Interviewer: The target is translation initiation factor 2 subunit beta, possibly just one domain of it: MEDYEKMLESAFEKMPKKNHEKDRFQIPDAITEIQGNKTLVRNFGDIASVLRREPAHMAKFLFKELATPGNIQGSALIFQRKLMKDQIQDKIVGYVKDFVLCKICGEPDTKFVKEGRITIIQCDACGGRSPYKAV
The binder is an 87-residue minibinder, and the starting baseline reads: SEKYREKKKKEYARIFKPLFDAMEKDGMLEDFSREELLENLVYMIHEARVKVAEAGGGEEKAKEAIREVLRKMLKEIKEKYKEKLNN

In silico complex, binder last:
């Protein structure tokens, strides 16, 4: 008879954590352009589409986090200040962490669902449900 | 969720292969389908993670719950084998 308890512990040690680095979701790079005293993110609509999120929701988050007003124009996002690409990209990464990644399994296949007055994050990959943090 | 379950089933098949191979060689798995054991593991481990998250627990609590799922599976296999020996 083999020592099955020892083999079980060895297998358990090999099990991956949730939110694995090797399986990390790829966030599209912001394509930025400075025009005078403003900054455009030309592919903003595409980023929102990849993340399966409303552009308006993402924009509200970014305006708050970058302390800069702006608006959506077509598929582009406009900030009323000169911003570096990395400043914008870092906040998009923060948005994904806070609103897109499942708190249970770490997969990005999530959506917002309203249940009465509250909103939850529903994961399509694992079926998990997580609390929503308002912007 | 079929894609998620199939991904996990393949992953667990690799991770638990040494254990299942050893048990099968010893005749411990005659009453069990390896495919069904893997499907049950995927389900039970996910449910353990859901329960821990609902209780506000973190990864350390999730690890403890998963370890208990694994020990229970092993205990059931051992108990079924002992029943066969006592007939």
């Amino acid at each position: 008879m083999e020592d099955y308890e020892k083999m079980l512990e060895s297998a358990f040690e090999k099990m991956p954590k949730k939110n694995h680095e090797k399986d990390r979701f790829q966030i599209p790079d912001a394509i930025t352009e400075i025009q005078g005293n403003k900054t455009l993110v030309r592919n903003f609509g595409d980023i929102a589409s990849v993340l399966r999120r409303e552009p308006a929701h993402m924009a509200k988050f970014l305006f708050k986090e970058l302390a800069t007003p702006g608006n959506i124009q077509g598929s582009a996002l406009i900030f009323q200040r000169k911003l570096m690409k990395d400043q914008i990209q870092d906040k998009i990464v923060g948005y994904v962490k806070d609103f897109v990644l499942c708190k249970i399994c770490g997969e990005p296949d999530t959506k917002f669902v309203k249940e009465g007055r509250i909103t939850i994050i529903q994961c399509d990959a694992c079926g998990g449900r997580s609390p929503y943090k308002a912007v | 969720s079929e894609k998620y379950r199939e991904k996990k089933k393949k992953e667990y098949a690799r991770i638990f292969k040494p254990l299942f191979d050893a048990m099968e060689k010893d005749g411990m798995l005659e009453d069990f389908s390896r495919e069904e054991l893997l499907e049950n593991l995927v389900y039970m481990i996910h449910e353990a993670r859901v329960k821990v998250a609902e209780a506000g627990g973190g990864e350390e609590k999730a690890k403890e719950a998963i370890r208990e799922v694994l020990r229970k599976m092993l205990k059931e296999i051992k108990e079924k084998y002992k029943e066969k020996l006592n007939n």
Which part of the target does the binder face?

Designer: Two neighbouring surfaces. One is the target's N-terminal helix, roughly Tyr4 to Lys14, which mixes greasy residues (Met7, Leu8, Phe12) with acidic ones (Glu5, Glu9). The other is a cysteine-containing region around Cys105 and Cys123 to Arg129, with Lys18 and Ile104 close by. All of this is computation: the interfaces are model-built, and the effects on binding are predicted from them, not measured.

Interviewer: The first variant carries two substitutions, Ser1 to His and Arg49 to Met. What do the old residues touch?

Designer: That can't be said, because the starting design has no dependable modelled pose. With both changes in, the variant is a better predicted binder and becomes the baseline. His1 now sits against the target's Cys126 and Gly127 and hydrogen-bonds to the backbone of Gly127, while Met49 rests on Ile104. A greasy side chain probably suits Ile104 better than a charged one, though the pair can't be separated here.

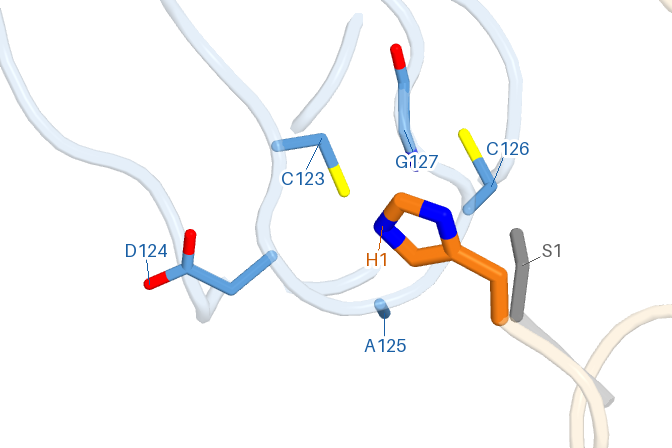
Ser1 to His on the binder, near target residues Cys123 to Gly127; the old side chain is gray, the new one orange and the target blue. The close-ups each come from a single predicted structure, whose polar contacts are dashed; the text counts only contacts that most of the models share.

Interviewer: Next come Ala22 to Met, Met23 to Leu and Ile45 to Lys.

Designer: In the baseline, Ala22 lies on the target's Met7, Met23 lies on its Tyr4, and Ile45 makes only faint contact with Met15. The variant is a poorer predicted binder, so the baseline stays. Its pose is no longer reliable, which leaves no new contacts to read. Lys45 may be part of the problem, since it puts a charge where a greasy residue was, but the three can't be told apart.

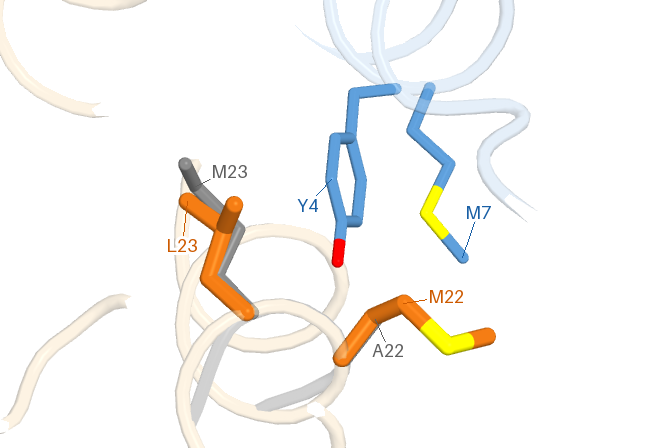
Ala22 to Met and Met23 to Leu, laid onto the earlier design's pose, near target Tyr4 and Met7.

Interviewer: Then Tyr4 to Val, His46 to Met and Leu70 to Ile, all on the binder.

Designer: The binder's Tyr4 packs against Cys105 and Cys126. His46 also meets Cys126 and hydrogen-bonds to its backbone, and Leu70 covers Leu8 and Phe12. Predicted affinity falls sharply, the pose is lost, and none of the three is kept. One likely factor is that Val has no aromatic ring and Met can't replace the histidine's hydrogen bond.

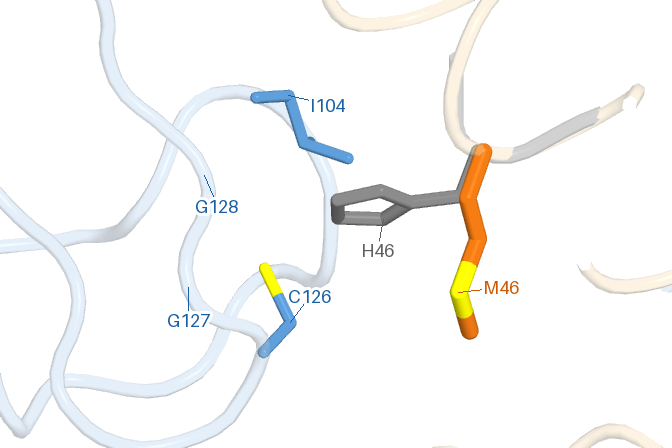
His46 to Met, laid onto the earlier design's pose, near target Ile104, Cys126, Gly127 and Gly128.

Interviewer: What about Ile15 to Val with Val50 to Gln?

Designer: Ile15 nestles against Ala11, Lys14 and Met15 of the target, and Val50 against Ile104. Together the substitutions are predicted to be beneficial, and both enter the baseline. Val15 keeps all of its predecessor's contacts. Gln50 stays on Ile104 and adds Arg129, including a hydrogen bond to that residue's backbone. The polar side chain can form that bond where valine can't, which may account for some of the gain.

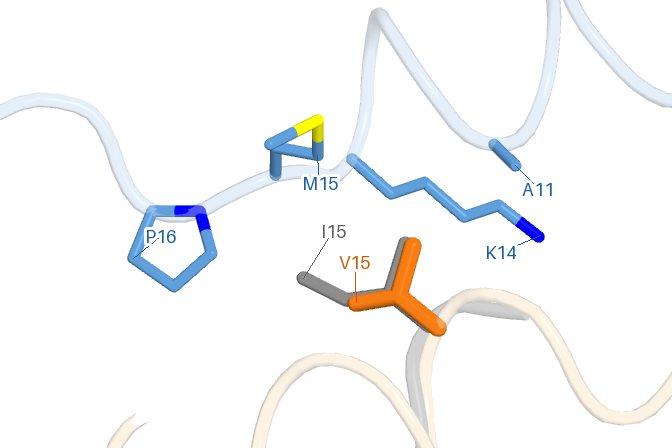
Ile15 to Val, near target Ala11, Lys14, Met15 and Pro16.

Interviewer: Now three at once: Leu19 to Met, Ala62 to Glu and Arg67 to Met.

Designer: Leu19 touches the target's Tyr4, Met7 and Leu8. Ala62 has no steady contact. Arg67 forms salt bridges with Glu9 and Glu13 and lies on Phe12. The modelled interface improves, and all three are carried forward. Met19 keeps Met7 and Leu8 but gives up Tyr4. Glu62 pairs with Lys18, a match of opposite charges. Met67 covers Leu8, Glu9 and Phe12, and the unchanged Arg71 picks up a salt bridge with Glu5. A few contacts elsewhere disappear, so the gain belongs to the set.

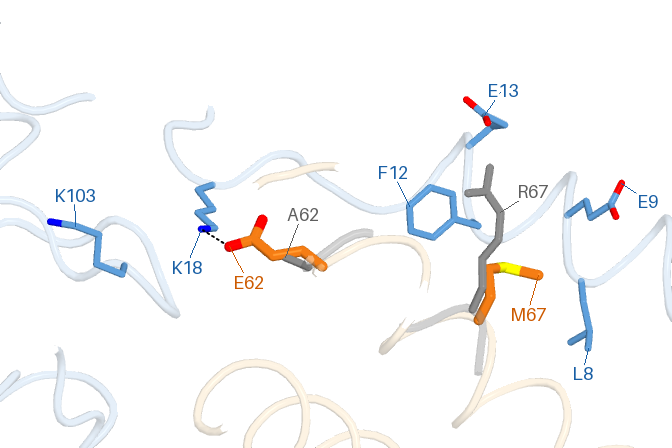
Arg67 to Met and Ala62 to Glu, near target Leu8, Glu9, Phe12, Glu13, Lys18 and Lys103.

Interviewer: The next variant puts leucine at three binder positions: Tyr4, Asp26 and Tyr81.

Designer: Tyr4 still sits on Cys105 and Cys126, Asp26 hydrogen-bonds to the target's own Tyr4, and Tyr81 rests on Met1. The variant is a far poorer predicted binder, and the baseline is unchanged. No trustworthy pose remains. Leucine offers neither the rings nor the acid's hydrogen bond, a plausible cause, but the blame can't be divided.

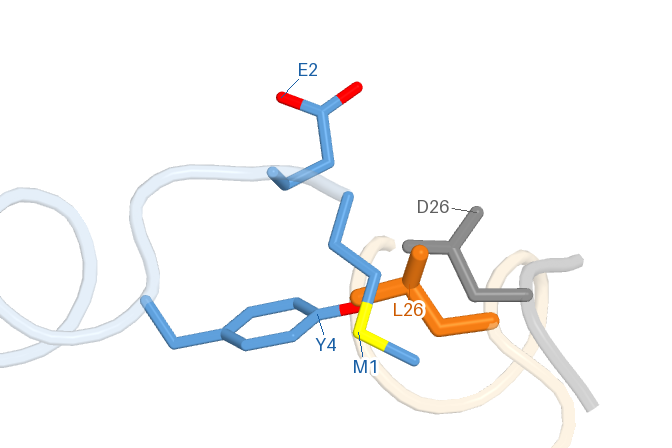
Asp26 to Leu, laid onto the earlier design's pose, near target Met1, Glu2 and Tyr4.

Interviewer: His1 to Thr comes alone.

Designer: His1 holds Cys126 and Gly127, with its hydrogen bond to the Gly127 backbone. Threonine there is predicted to diminish binding, so histidine stays. Thr1 only grazes Asp124, Ala125 and Cys126, and the hydrogen bond is gone. The smaller side chain probably covers less of this surface. With nothing else changed, the loss can be put down to this position.

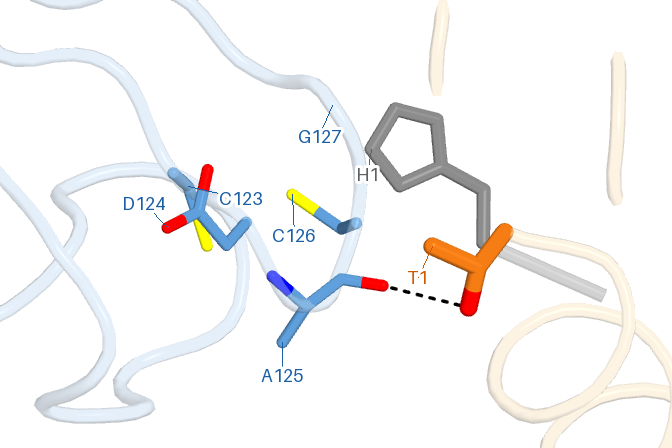
His1 to Thr, near target residues Cys123 to Gly127.

Interviewer: Asp26 to Leu returns, this time with Met49 to Leu.

Designer: Asp26 bonds to the target's Tyr4, and Met49 lies across Lys18 and Ile104. The pair is predicted to be strongly deleterious and is dropped. The pose dissolves again. Losing the polar group that faces Tyr4 is a reasonable suspect, yet Asp26 to Leu has never been seen without company.

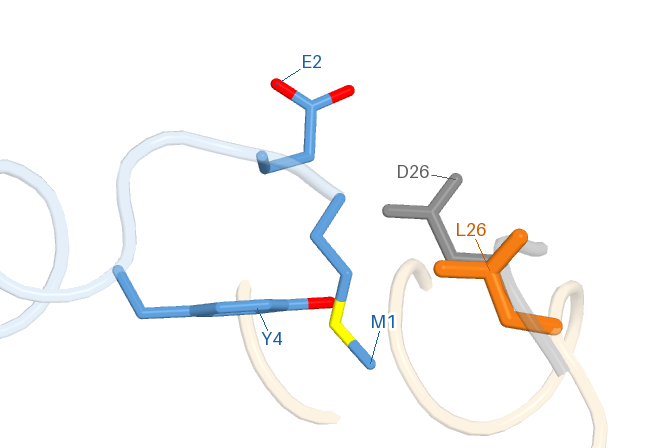
Asp26 to Leu, near target Met1, Glu2 and Tyr4.

Interviewer: Pro18 to Ile and Ala53 to Gly?

Designer: Both are light touches: Pro18 on Met7, and Ala53 on Lys103, Ile104, Ser130 and Pro131. Even so, the modelled interface deteriorates badly, and neither change is kept. Ile18 still brushes Met7, but Gly53 reaches only Pro131. Elsewhere, Val15 loses Lys14, His46 loses Ile104 and Gln50 loses its packing on Arg129, while Leu70 gains Phe12. Glycine has no side chain to offer and tends to loosen helices, which may contribute.

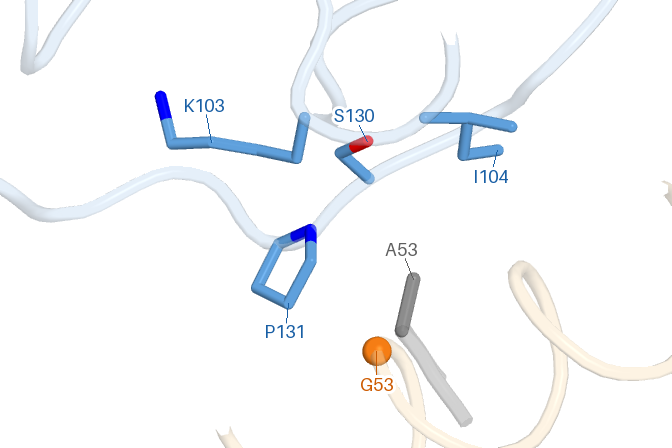
Ala53 to Gly, near target Lys103, Ile104, Ser130 and Pro131.

Interviewer: Next, the binder's Tyr4 to His and Lys7 to Val.

Designer: Tyr4 covers Cys105 and Cys126, and Lys7 lightly touches Glu107. This variant is a poorer predicted binder, so Tyr4 and Lys7 remain. His4 actually keeps both cysteines and adds Ala125, whereas Val7 has no steady contact. Giving up a positive charge beside Glu107 may be the cost, though the two aren't isolated.

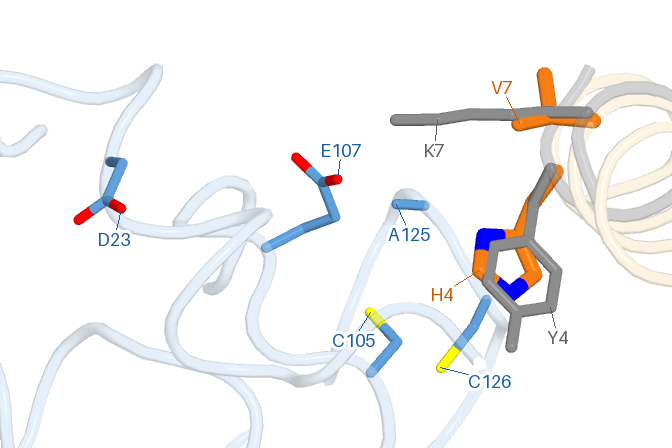
Tyr4 to His and Lys7 to Val, near target Asp23, Cys105, Glu107, Ala125 and Cys126.

Interviewer: And Tyr81 to Trp, on its own?

Designer: Tyr81 packs on Met1. The substitution is predicted to be roughly neutral, and the baseline keeps tyrosine. Trp81 makes the same contact. Met19 and Ala22 also gain contact with the target's Tyr4, Ala22 through a backbone hydrogen bond as well, without a predicted benefit. One large aromatic seems about as good as another here.

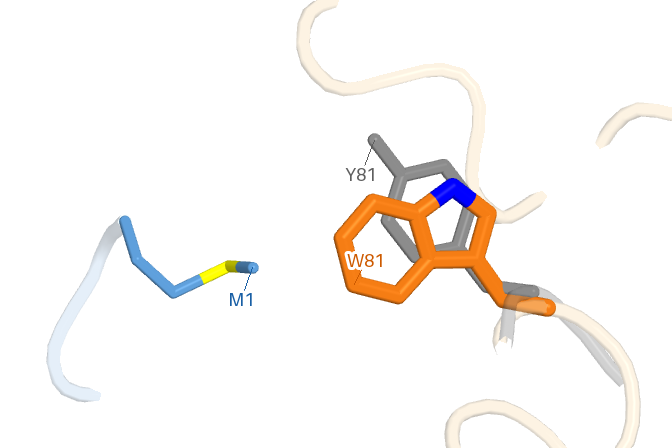
Tyr81 to Trp, near target Met1.

Interviewer: Another trio: His1 to Ser, Val15 to Ile and His46 to Gln.

Designer: His1 has its Cys126 and Gly127 contacts, Val15 covers Ala11, Lys14 and Met15, and His46 packs on Ile104 and Cys126 while bonding to the Cys126 backbone. Predicted affinity drops by a large margin, and all three are set aside. Ser1 makes only glancing contact, Ile15 matches valine's contacts, and Gln46 keeps the hydrogen bond but loses the packing. The likelier costs lie in the two histidines' lost packing, but that is inference.

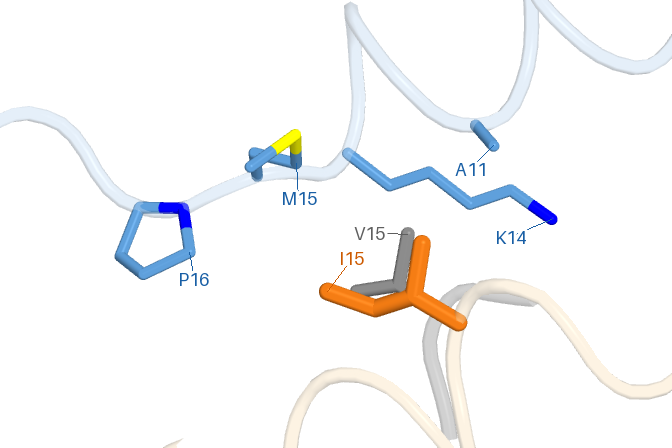
Val15 to Ile, near target Ala11, Lys14, Met15 and Pro16.

Interviewer: His1 to Asp, Ala53 to Lys and Leu70 to Phe?

Designer: His1 and Ala53 have the contacts already described, and Leu70 now rests on Leu8. The set is predicted to weaken binding heavily, and the baseline stands. There is no reliable pose to inspect. Lys53 would bring a positive charge close to the target's Lys103, one possible reason among several.

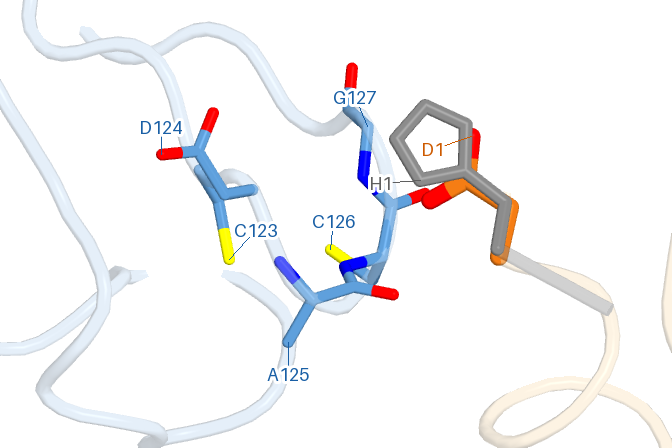
His1 to Asp, laid onto the earlier design's pose, near target residues Cys123 to Gly127.

Interviewer: Then Lys7 to Glu, with His46 to Gln again.

Designer: Lys7 lightly touches Glu107, and His46 spans Ile104 and Cys126. The result is a much poorer predicted binder; neither substitution is adopted. Glu7 has no steady contact, and Gln46 again holds only the backbone bond. Placing one acid near another should repel, which may add to the lost packing.

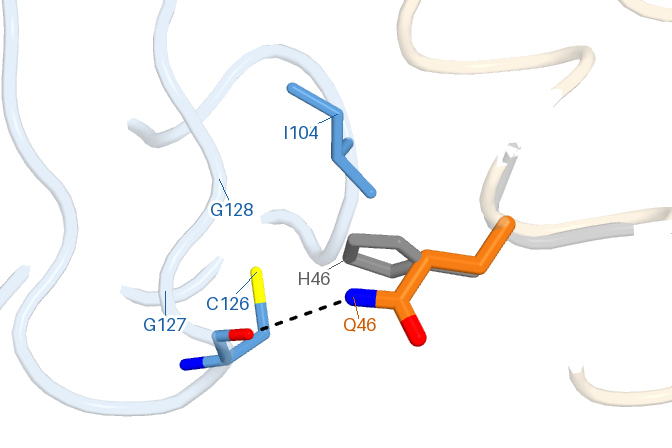
His46 to Gln, near target Ile104, Cys126, Gly127 and Gly128.

Interviewer: Gln50 to Trp, Ile66 to Tyr and Arg71 to Ile?

Designer: Gln50 packs on Arg129 and bonds to its backbone, Ile66 fills in against Phe12 and Met15, and Arg71 forms salt bridges with Glu5 and Glu9. The combination is predicted to be severely deleterious, and the baseline holds. The pose falls apart. Isoleucine can't pair with those two acids, a probable part of the damage.

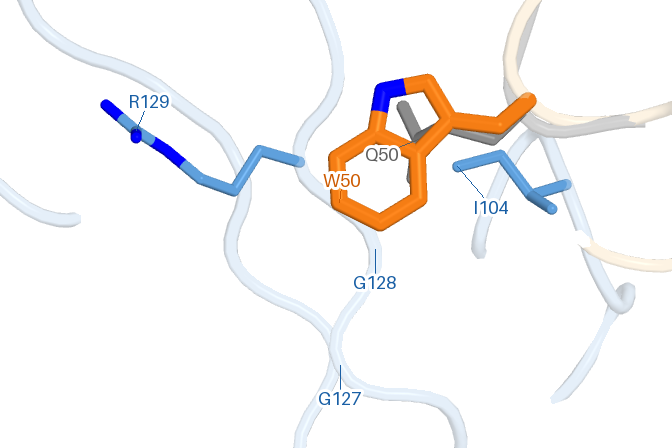
Gln50 to Trp, near target Ile104, Gly127, Gly128 and Arg129.

Interviewer: A single substitution now, Glu54 to Asn.

Designer: Glu54 barely reaches Pro131. Asparagine is predicted to boost binding, and it joins the baseline. Asn54 makes a similarly slight contact, now with Arg129, and the binder's Tyr4 gains Ala125. Those shifts are too small to explain the gain.

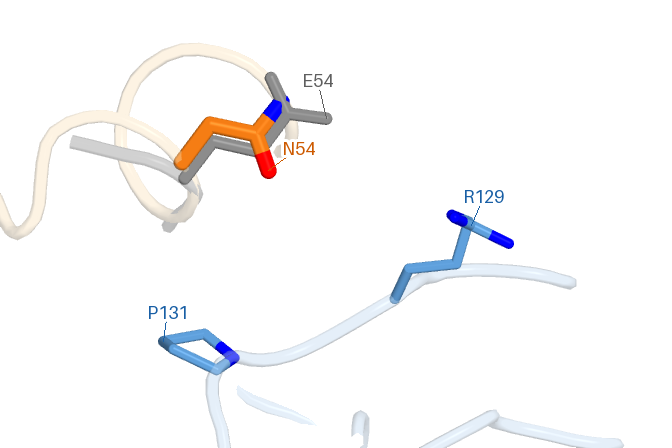
Glu54 to Asn, near target Arg129 and Pro131.

Interviewer: And Ile66 to Trp, alone?

Designer: Ile66 packs on Phe12 and Met15. Tryptophan is a poorer predicted binder, so isoleucine stays. Trp66 touches the same two residues, but Val15 loses Lys14. The extra bulk may fit less comfortably.

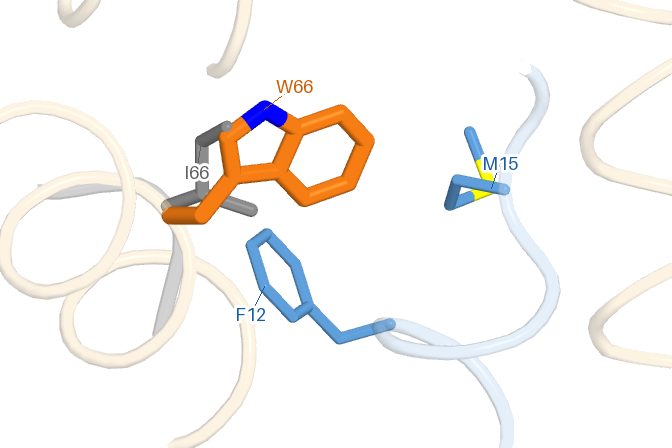
Ile66 to Trp, near target Phe12 and Met15.

Interviewer: Where does that leave the baseline?

Designer: The variant with Asn54 is the overall best, predicted to be far better than the start and with a confident modelled interface: HEKYREKKKKEYARVFKPMFDAMEKDGMLEDFSREELLENLVYMIHEAMQKVANAGGGEEKEKEAIMEVLRKMLKEIKEKYKEKLNN

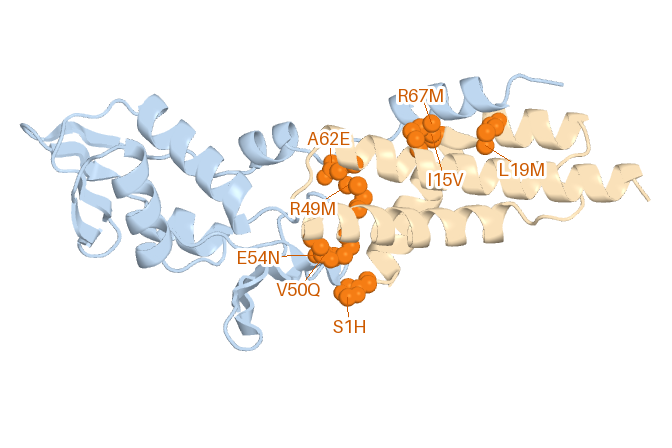
The whole final complex, target pale blue and binder pale orange, with side chains that differ from the start as orange spheres.

Interviewer: So what does this target want from a binder?

Designer: The predictions favor three things. Around the cysteines, they favor ring-bearing side chains that can also hydrogen-bond. His1 has the clearest support, since threonine alone does worse there; Tyr4 and His46 look similar, but their replacements always came in company. Beside them, Gln50 suits the Arg129 backbone, and Met49 suits Ile104.

Along the target's helix, they favor greasy side chains of moderate size: Val15, Met19, Ile66, Met67 and Leu70 over Met7, Leu8, Phe12 and Met15. Tryptophan at 66 is too much, while at 81, over Met1, it merely equals tyrosine.

Around that core, they favor matched charges: Arg71 for Glu5, Glu62 for Lys18 and Lys7 for Glu107. Asp26, facing the target's Tyr4, is best left polar, though that evidence is shared with other changes.

What to avoid is an acid at position 7, probably glycine or lysine at 53, and small residues at position 1. Asn54 helps for reasons the contacts don't show.